# Mutating a nanobody against a Streptomyces DUF1203 protein

The target is a DUF1203 domain-containing protein from Streptomyces, possibly shown as a single domain.

Target sequence: MRRADDAGRPPVPVTDEEGGAPLRCCLRRSEPGESIVLVSYAPLRRWAAATGADPGPYDEQGPVFVHARKCAGPAGAELPFTGARRVVRRYSAAGHILGGRLVEDPDGFDAAFAEAFADPEVSLVHVRAVEYGCFLYEVRRG

Starting nanobody, numbered sequentially along the chain: EVQLVESGGGLVQAGGSLRLSCVASGITFSNYLLAWYRQPPGNERDWVATILSRGEFYADSVKGRFTVSRDNAKNTLYLQMNSLEPEDTATYYCWDFLRGIWGQGTLVTVSS

A model of the two together, with the target as the first chain:
């Protein structure tokens, strides 16, 4: 378990009795009874630190769920979190927003990713919830 | 640690075929949001093909000649390259979009 999240706060594990939390670490929903943590997470800042970008005012952080214990990460053949409409937000190599696209159904995600990465200026895509705007996952240009 | 391992590259004459493979070392490979890229000598890395959950997408320069596929039982990504041209000469890399990692690459040289 990490000592502190991106806001400097210690993570506090809880049992997710209902299940269904979107987990950032493995990109699936939690099962009932799993031990999870709600943490502050700065995805663009972490990406920028790894790539040398400086997003400036575009930097942001917000809540994500993760497993309380070490997680093996994403696996499986299906795209994560397609059961609701999502925003596909595109970022440049500098970490600046280039635009966004609402994807209303599961069949639209492949096209949204293909369209985003057909633009050579796009280096990073966030998939975000619509109603609360929360970060769900990122897709990085190689 | 985690590595992606490409193989199957080599020297081939124009018009020939090769099949590249990519497998994750030390972990179960993610089988969605995977891509092939290539880096021609002295140039930047270019996108070649992407395999998603519901489809496959290709750069215009390789459409109809290259096919990306996966074998879920073997946790392996493939790139079938047919009708190879000298312009296809490059080091080919696989990319896992979700893990954000590269392989070390496999060199393909197409001679006229």
């Amino acid at each position: 378990m990490r000592r502190a999240d991106d806001a400097g706060r210690p993570p506090v594990p809880v049992t997710d009795e209902e299940g269904g939390a979107p987990l950032r670490c493995c990109l699936r929903r939690s099962e009932p009874g799993e031990s999870i943590v709600l943490v502050s997470y700065a995805p663009l800042r972490r990406w920028a630190a790894a790539t040398g970008a400086d997003p400036g005012p575009y930097d942001e952080q917000g809540p994500v769920f993760v497993h309380a214990r070490k997680c093996a990460g994403p696996a499986g053949a299906e795209l994560p979190f397609t059961g609701a409409r999502r925003v596909v937000r595109r970022y440049s190599a500098a970490g600046h927003i280039l635009g966004g696209r609402l994807v209303e159904d599961p069949d639209g995600f492949d096209a949204a990713f293909a369209e985003a990465f057909a633009d050579p200026e796009v280096s990073l895509v966030h998939v975000r919830a619509v109603e609360y705007g929360c970060f769900l996952y990122e897709v990085r240009r190689g | 640690e985690v590595q992606l391992v490409e193989s199957g590259g080599g020297l081939v004459q124009a018009g020939g075929s090769l099949r590249l493979s990519c497998v994750a070392s030390g972990i179960t490979f993610s089988n969605y949001l995977l891509a092939w890229y290539r880096q021609p000598p002295g140039n930047e890395r270019d996108w070649v093909a992407t395999i998603l959950s519901r489809g496959e997408f290709y750069a215009d320069s390789v459409k109809g000649r290259f096919t990306v596929s996966r074998d879920n039982a073997k946790n392996t990504l493939y790139l079938q390259m047919n009708s190879l041209e000298p312009e296809d000469t490059a080091t080919y890399y696989c990319w896992d979009f979700l893990r954000g990692i590269w392989g070390q690459g496999t060199l393909v040289t197409v001679s006229s």

Nothing here was measured experimentally: the structures and binding effects are all computational predictions.

## 1. G to Y at position 100

Changing the binder's G to Y at position 100, in CDR3, is predicted to be beneficial. Glycine makes no lasting contact, whereas tyrosine lies against E138 and R140 on a target strand and hydrogen-bonds to the E138 backbone. Nearby, the binder's F97 gains a main-chain hydrogen bond with the backbone of R140.

Tyrosine probably suits this site because its ring can rest on the carbon stems of charged residues while its hydroxyl reaches a polar partner. This mutant becomes the working design.

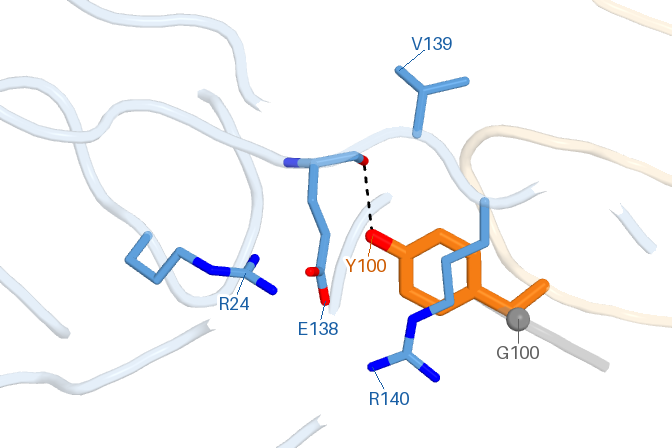
G to Y at position 100 near target R24, E138, V139 and R140, with the old side chain gray, the new one orange and target residues blue. Throughout, dashed lines are the polar contacts of just the one model drawn; the description keeps to bonds found in a majority of the models.

## 2. Y to L at position 100

With Y to L at position 100 of CDR3, the modelled interaction gets much weaker. No reliable binding arrangement emerges, so leucine's contacts are unknown. It has neither the flat ring that tyrosine lays on target E138 and R140 nor a hydroxyl for the E138 backbone, which suggests that hydrophobic bulk alone is insufficient. The working design keeps Y100.

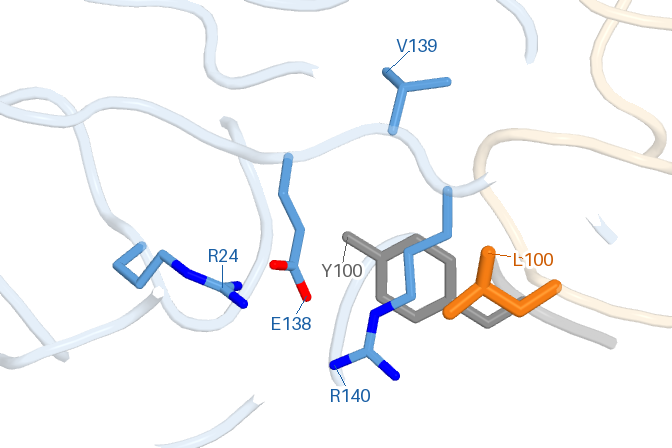
Y to L at position 100, beside target R24, E138, V139 and R140.

## 3. L to V at position 98

The CDR3 mutation L to V at position 98 is predicted to be strongly deleterious. Leucine rests against the target's strand residues L27 and Y137, while the valine mutant cannot be placed with confidence. Valine is also nonpolar, but it is shorter and branches closer to the backbone, so it may fail to reach this patch. L98 stays.

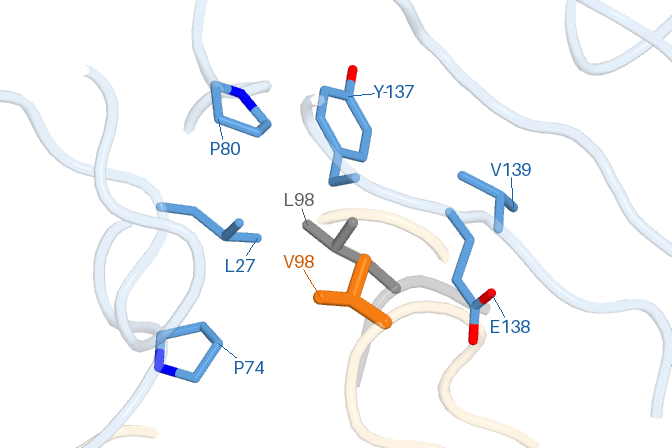
L to V at position 98, with target L27, P80 and Y137 among its neighbours.

## 4. F to M at position 97

Replacing F with M at position 97, also in CDR3, strengthens the modelled interaction. In the working design, phenylalanine contacts target V139, R140 and R141. Methionine retains V139, R140 and the main-chain hydrogen bond, and trades R141 for the helical residue F117. The binder's framework residues Y37 and W95 gain hydrogen bonds to the R141 backbone, although Y37 loses its bond to G142.

A flexible nonpolar chain may fit between the target's helix and strand more easily than a rigid ring. M97 joins Y100 in the working design.

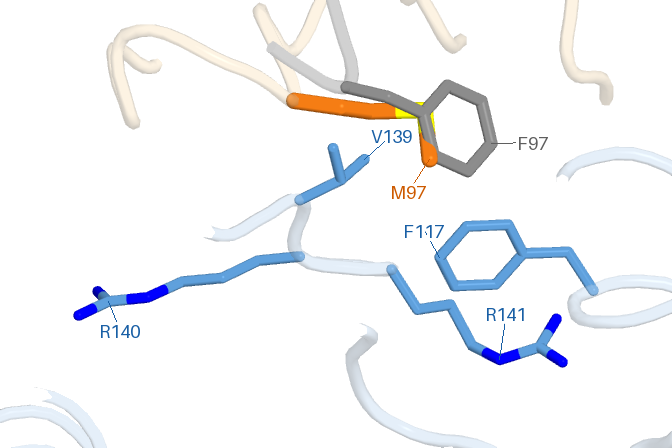
F to M at position 97, among target F117, V139, R140 and R141.

## 5. L to D at position 33 and S to T at position 53

This mutant combines L to D at position 33 in CDR1 with S to T at position 53 in CDR2, and is predicted to be highly deleterious. It yields no dependable complex.

Before the change, L33 sits on a hydrophobic patch formed by target L79, F113 and V139, and S53 hydrogen-bonds to target D110. Aspartate would bring a charge onto that patch, while threonine keeps a hydroxyl but adds a methyl group. The aspartate looks more disruptive, but the effects cannot be separated. Neither mutation is kept.

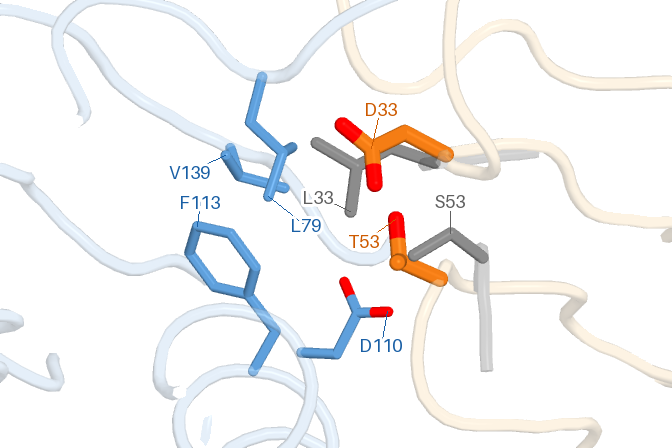
L to D at position 33 and S to T at position 53, overlaid on the earlier design's pose near target L79, D110, F113 and V139.

## 6. M to S at position 97 and L to K at position 98

When CDR3 receives both M to S at position 97 and L to K at position 98, the modelled interaction weakens sharply. The nanobody's placement becomes uncertain.

In the working design, M97 covers target F117, V139 and R140, and L98 covers L27, P80 and Y137. Serine offers little nonpolar surface, and lysine brings a charge to a largely hydrophobic site. Either could be responsible, and both are discarded.

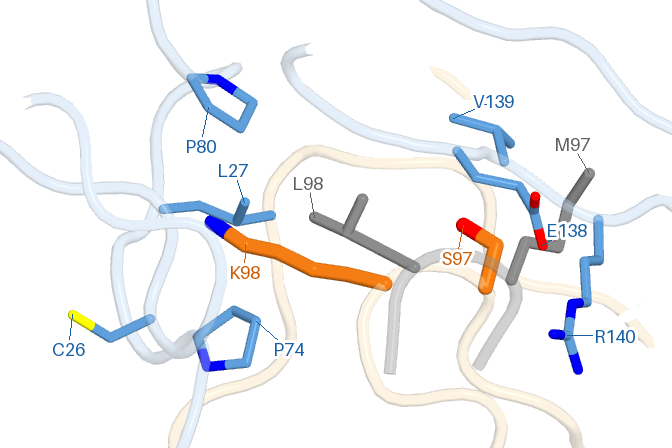
M to S at position 97 and L to K at position 98, superimposed on the earlier design's pose near target L27, P80, V139 and R140.

## 7. L to Y at position 52 and R to E at position 54

Together, L to Y at position 52 and R to E at position 54, both in CDR2, are predicted to be deleterious. Tyrosine extends leucine's contact with target A114 to D110 and F113 on the same helix. Glutamate preserves the main-chain hydrogen bond to D110, but sets a negative charge close to that aspartate, where arginine had rested.

Repulsion may outweigh the added packing, although the tyrosine could itself be unfavorable. The working design is unchanged.

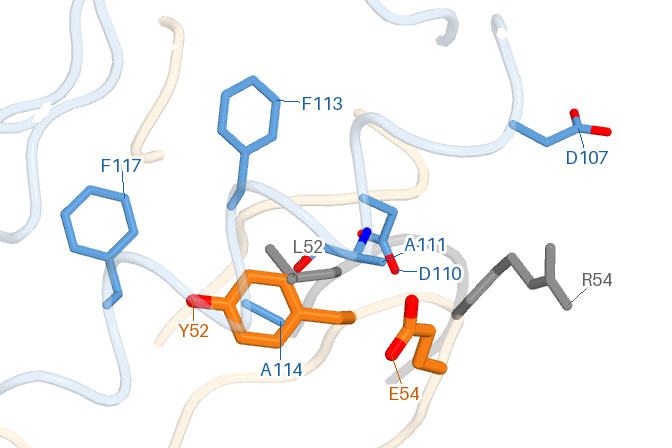
L to Y at position 52 and R to E at position 54, facing target D107, D110, F113 and A114.

## 8. L to R at position 33

A much weaker modelled interaction follows from L to R at position 33 in CDR1. Arginine still touches target L79 and F113, and adds a salt bridge to D110 and a hydrogen bond to the A77 backbone. However, leucine's contact with V139 disappears, and the neighbouring binder residue Y32 loses its packing on E78 and L79.

The new polar bonds apparently cannot compensate for disturbing the hydrophobic patch. L33 is retained.

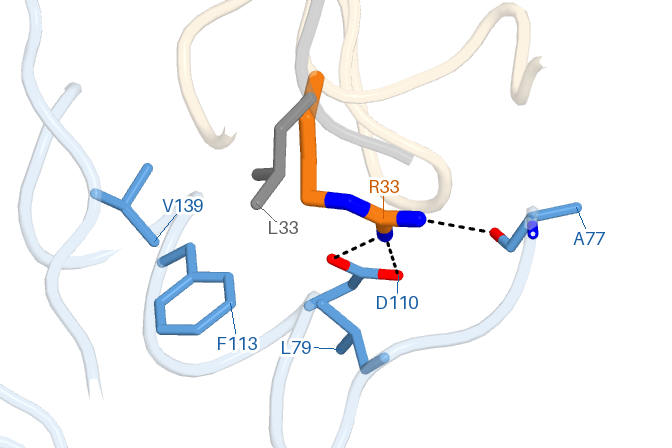
L to R at position 33, surrounded by target A77, L79, D110, F113 and V139.

## 9. S to N at position 30 and F to Y at position 57

Pairing S to N at position 30 in CDR1 with F to Y at position 57 in CDR2 is predicted to be beneficial. Serine only grazes target G76, and asparagine brushes P74, A75 and G76 just as lightly. Tyrosine rests on target A114, as phenylalanine did.

The clearer changes lie elsewhere in the binder. N31 gains a main-chain hydrogen bond with G76, and S53 packs against L79. Y37 recovers its bond to the G142 backbone, while Y37 and W95 lose theirs to R141. A subtle resettling may explain the gain, but neither mutation can be credited alone. Both enter the working design.

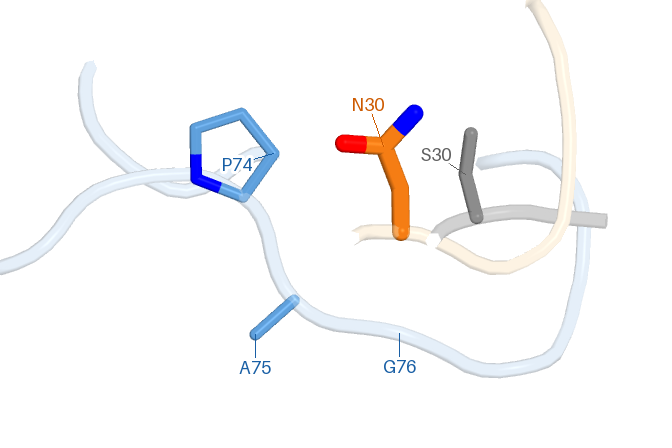
S to N at position 30, next to target P74, A75 and G76.

## 10. N to L at position 31 and L to Q at position 33

The modelled interaction gets far weaker with N to L at position 31 and L to Q at position 33, both in CDR1. Asparagine's packing on target A77 and main-chain bond with G76 give way to glancing contacts. At position 33, glutamine holds on to L79 but loses F113 and V139. The binder's Y32 also loses its packing on E78, though Y100 gains a hydrogen bond to E138.

This fits a preference for a nonpolar residue at position 33, but the change at 31 may contribute too. Neither is carried forward.

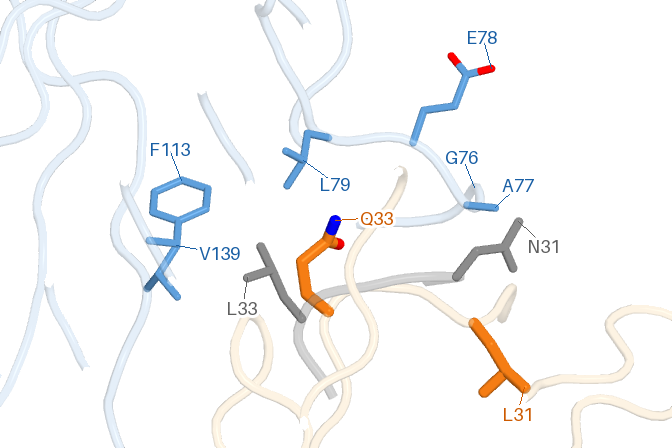
N to L at position 31 and L to Q at position 33, near target G76, A77, L79, F113 and V139.

## 11. L to K at position 52

In CDR2, L to K at position 52 is predicted to be severely deleterious. Leucine lies against target D110 and A114, whereas the lysine mutant has no trustworthy docked structure. Lysine might seem a natural partner for D110, but the result suggests that nonpolar packing on the helix matters more here. L52 remains.

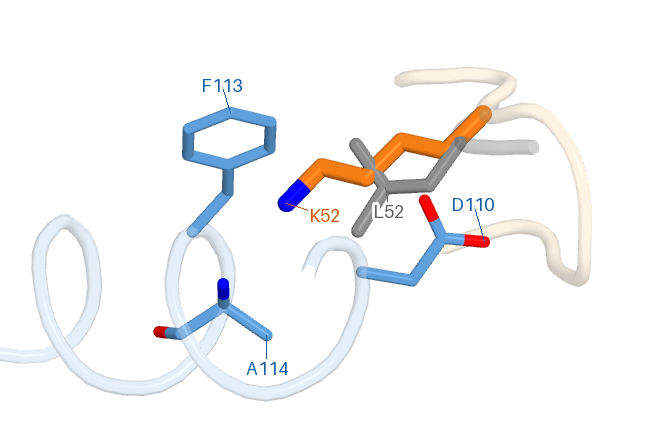
L to K at position 52, alongside target D110, F113 and A114.

## 12. R to Y at position 54 and Y to F at position 57

Making R to Y at position 54 and Y to F at position 57 in CDR2 greatly weakens the modelled interaction. The nanobody shifts on the target. Arginine's salt bridge to target D107 and main-chain bond to D110 are replaced by tyrosine packing on A111 and A114, while residue 57 moves from A114 to A118.

In CDR1, N31 loses its bond to G76, and Y32 its packing on A77 and E78. New contacts from the binder's Y37, S53 and W95 evidently do not make up for this. Since earlier working designs carried F57, losing arginine is the likelier cause, though it is not isolated here. Both mutations are dropped.

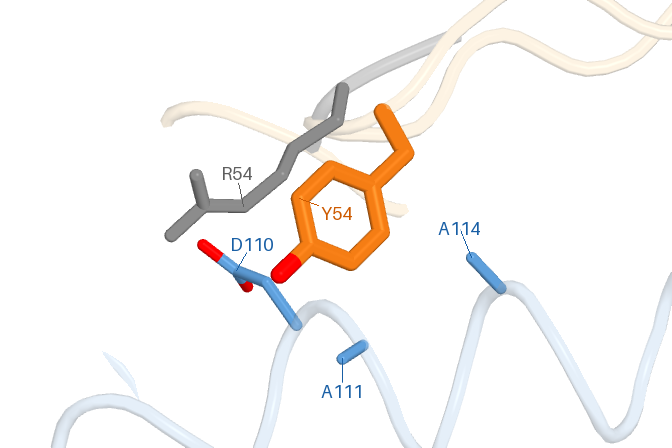
R to Y at position 54 near target D110, A111 and A114, with the old binder laid onto the new pose.

## 13. Y to N at position 100

The mutant with Y to N at position 100 in CDR3 is predicted to bind far more weakly. In the working design, tyrosine packs on target E138 and R140 and hydrogen-bonds to R24 and the E138 backbone. Asparagine packs on and hydrogen-bonds to R140 only, and the binder's Y37 loses its bond to G142.

Taken with the leucine mutant, this suggests that the site favors tyrosine's combination of reach, flat surface and polar tip. Y100 is kept.

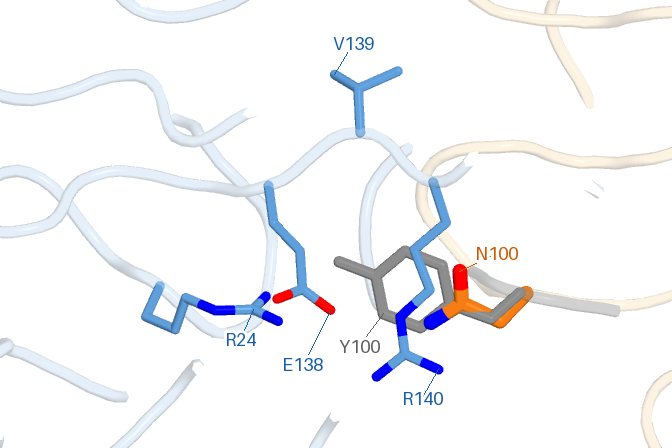
Y to N at position 100, beside target R24, E138, V139 and R140.

## 14. R to L at position 54

On its own, R to L at position 54 in CDR2 is predicted to be strongly deleterious. Leucine packs on target D110 and A111, but the salt bridge to D107 and main-chain bond to D110 are gone. The binder's S53 and N31 also lose their main-chain bonds, to D110 and G76 respectively.

Arginine probably helps seat CDR2 on the acidic part of the helix, consistent with the glutamate and tyrosine mutants. The working design keeps R54.

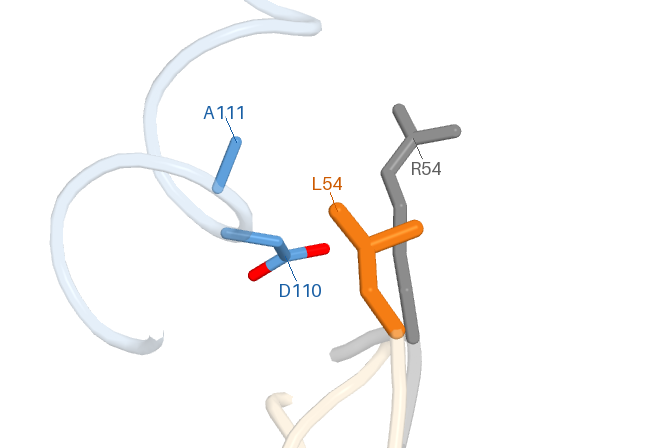
R to L at position 54 near target D110 and A111, with the old binder superimposed on the new pose.

## 15. R to Y at position 99

With R to Y at position 99 in CDR3, the modelled interaction gets weaker. Both residues pack on target P74, but only arginine hydrogen-bonds to the backbone of A72 and P74. The binder's N31 also loses its bond with G76. Arginine's long, flexible chain and guanidinium group seem better suited to this loop's carbonyls, and R99 stays.

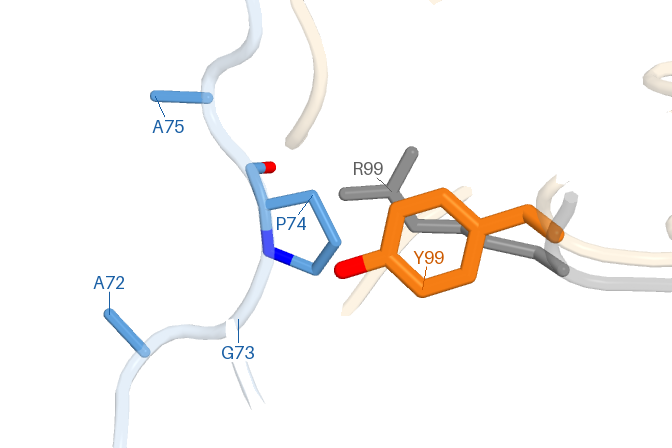
R to Y at position 99, against target A72, G73, P74 and A75.

## What the predictions favor

The best design carries S to N at position 30, F to Y at position 57, F to M at position 97 and G to Y at position 100. Its modelled interaction is much stronger than that of the starting nanobody, and its interface is predicted with confidence.

Final sequence: EVQLVESGGGLVQAGGSLRLSCVASGITFNNYLLAWYRQPPGNERDWVATILSRGEYYADSVKGRFTVSRDNAKNTLYLQMNSLEPEDTATYYCWDMLRYIWGQGTLVTVSS

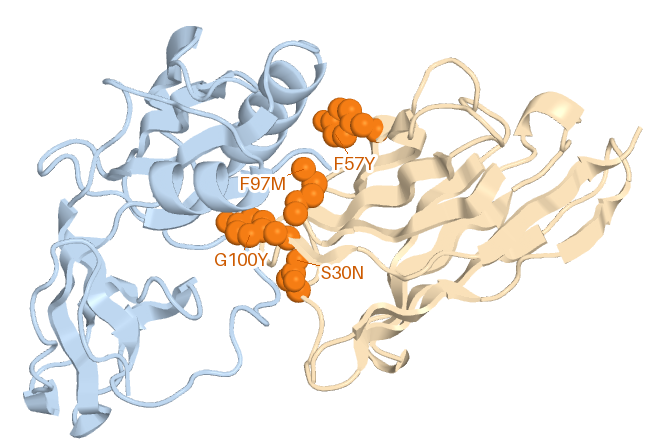
The whole final complex, with the target pale blue, the binder pale orange and side chains that differ from the start as orange spheres.

The predictions favor well-fitted nonpolar side chains on the target's hydrophobic surfaces. The binder's L33 covers L79, F113 and V139, while M97 spans F117 and V139. L98 reaches L27 and Y137, and L52 rests on the helix at D110 and A114.

Around these, the target favors specific polar partners: Y100 for R24, E138 and R140, R54 for the acidic D107 and D110, and R99 for the loop backbone at A72 and P74. N30 and Y57 are supported only as a pair. The binder's Y32 packs along A77 to P80, and its framework residues Y37, W95 and W102 meet the target's C-terminal end, but these positions are untested.

The models argue against charged or polar residues in place of the leucines at 33 and 52, even where a salt bridge is within reach. They also disfavor shortening L98, giving up arginine at 54 or 99, and replacing Y100 with a residue that offers only hydrophobicity or only hydrogen bonding.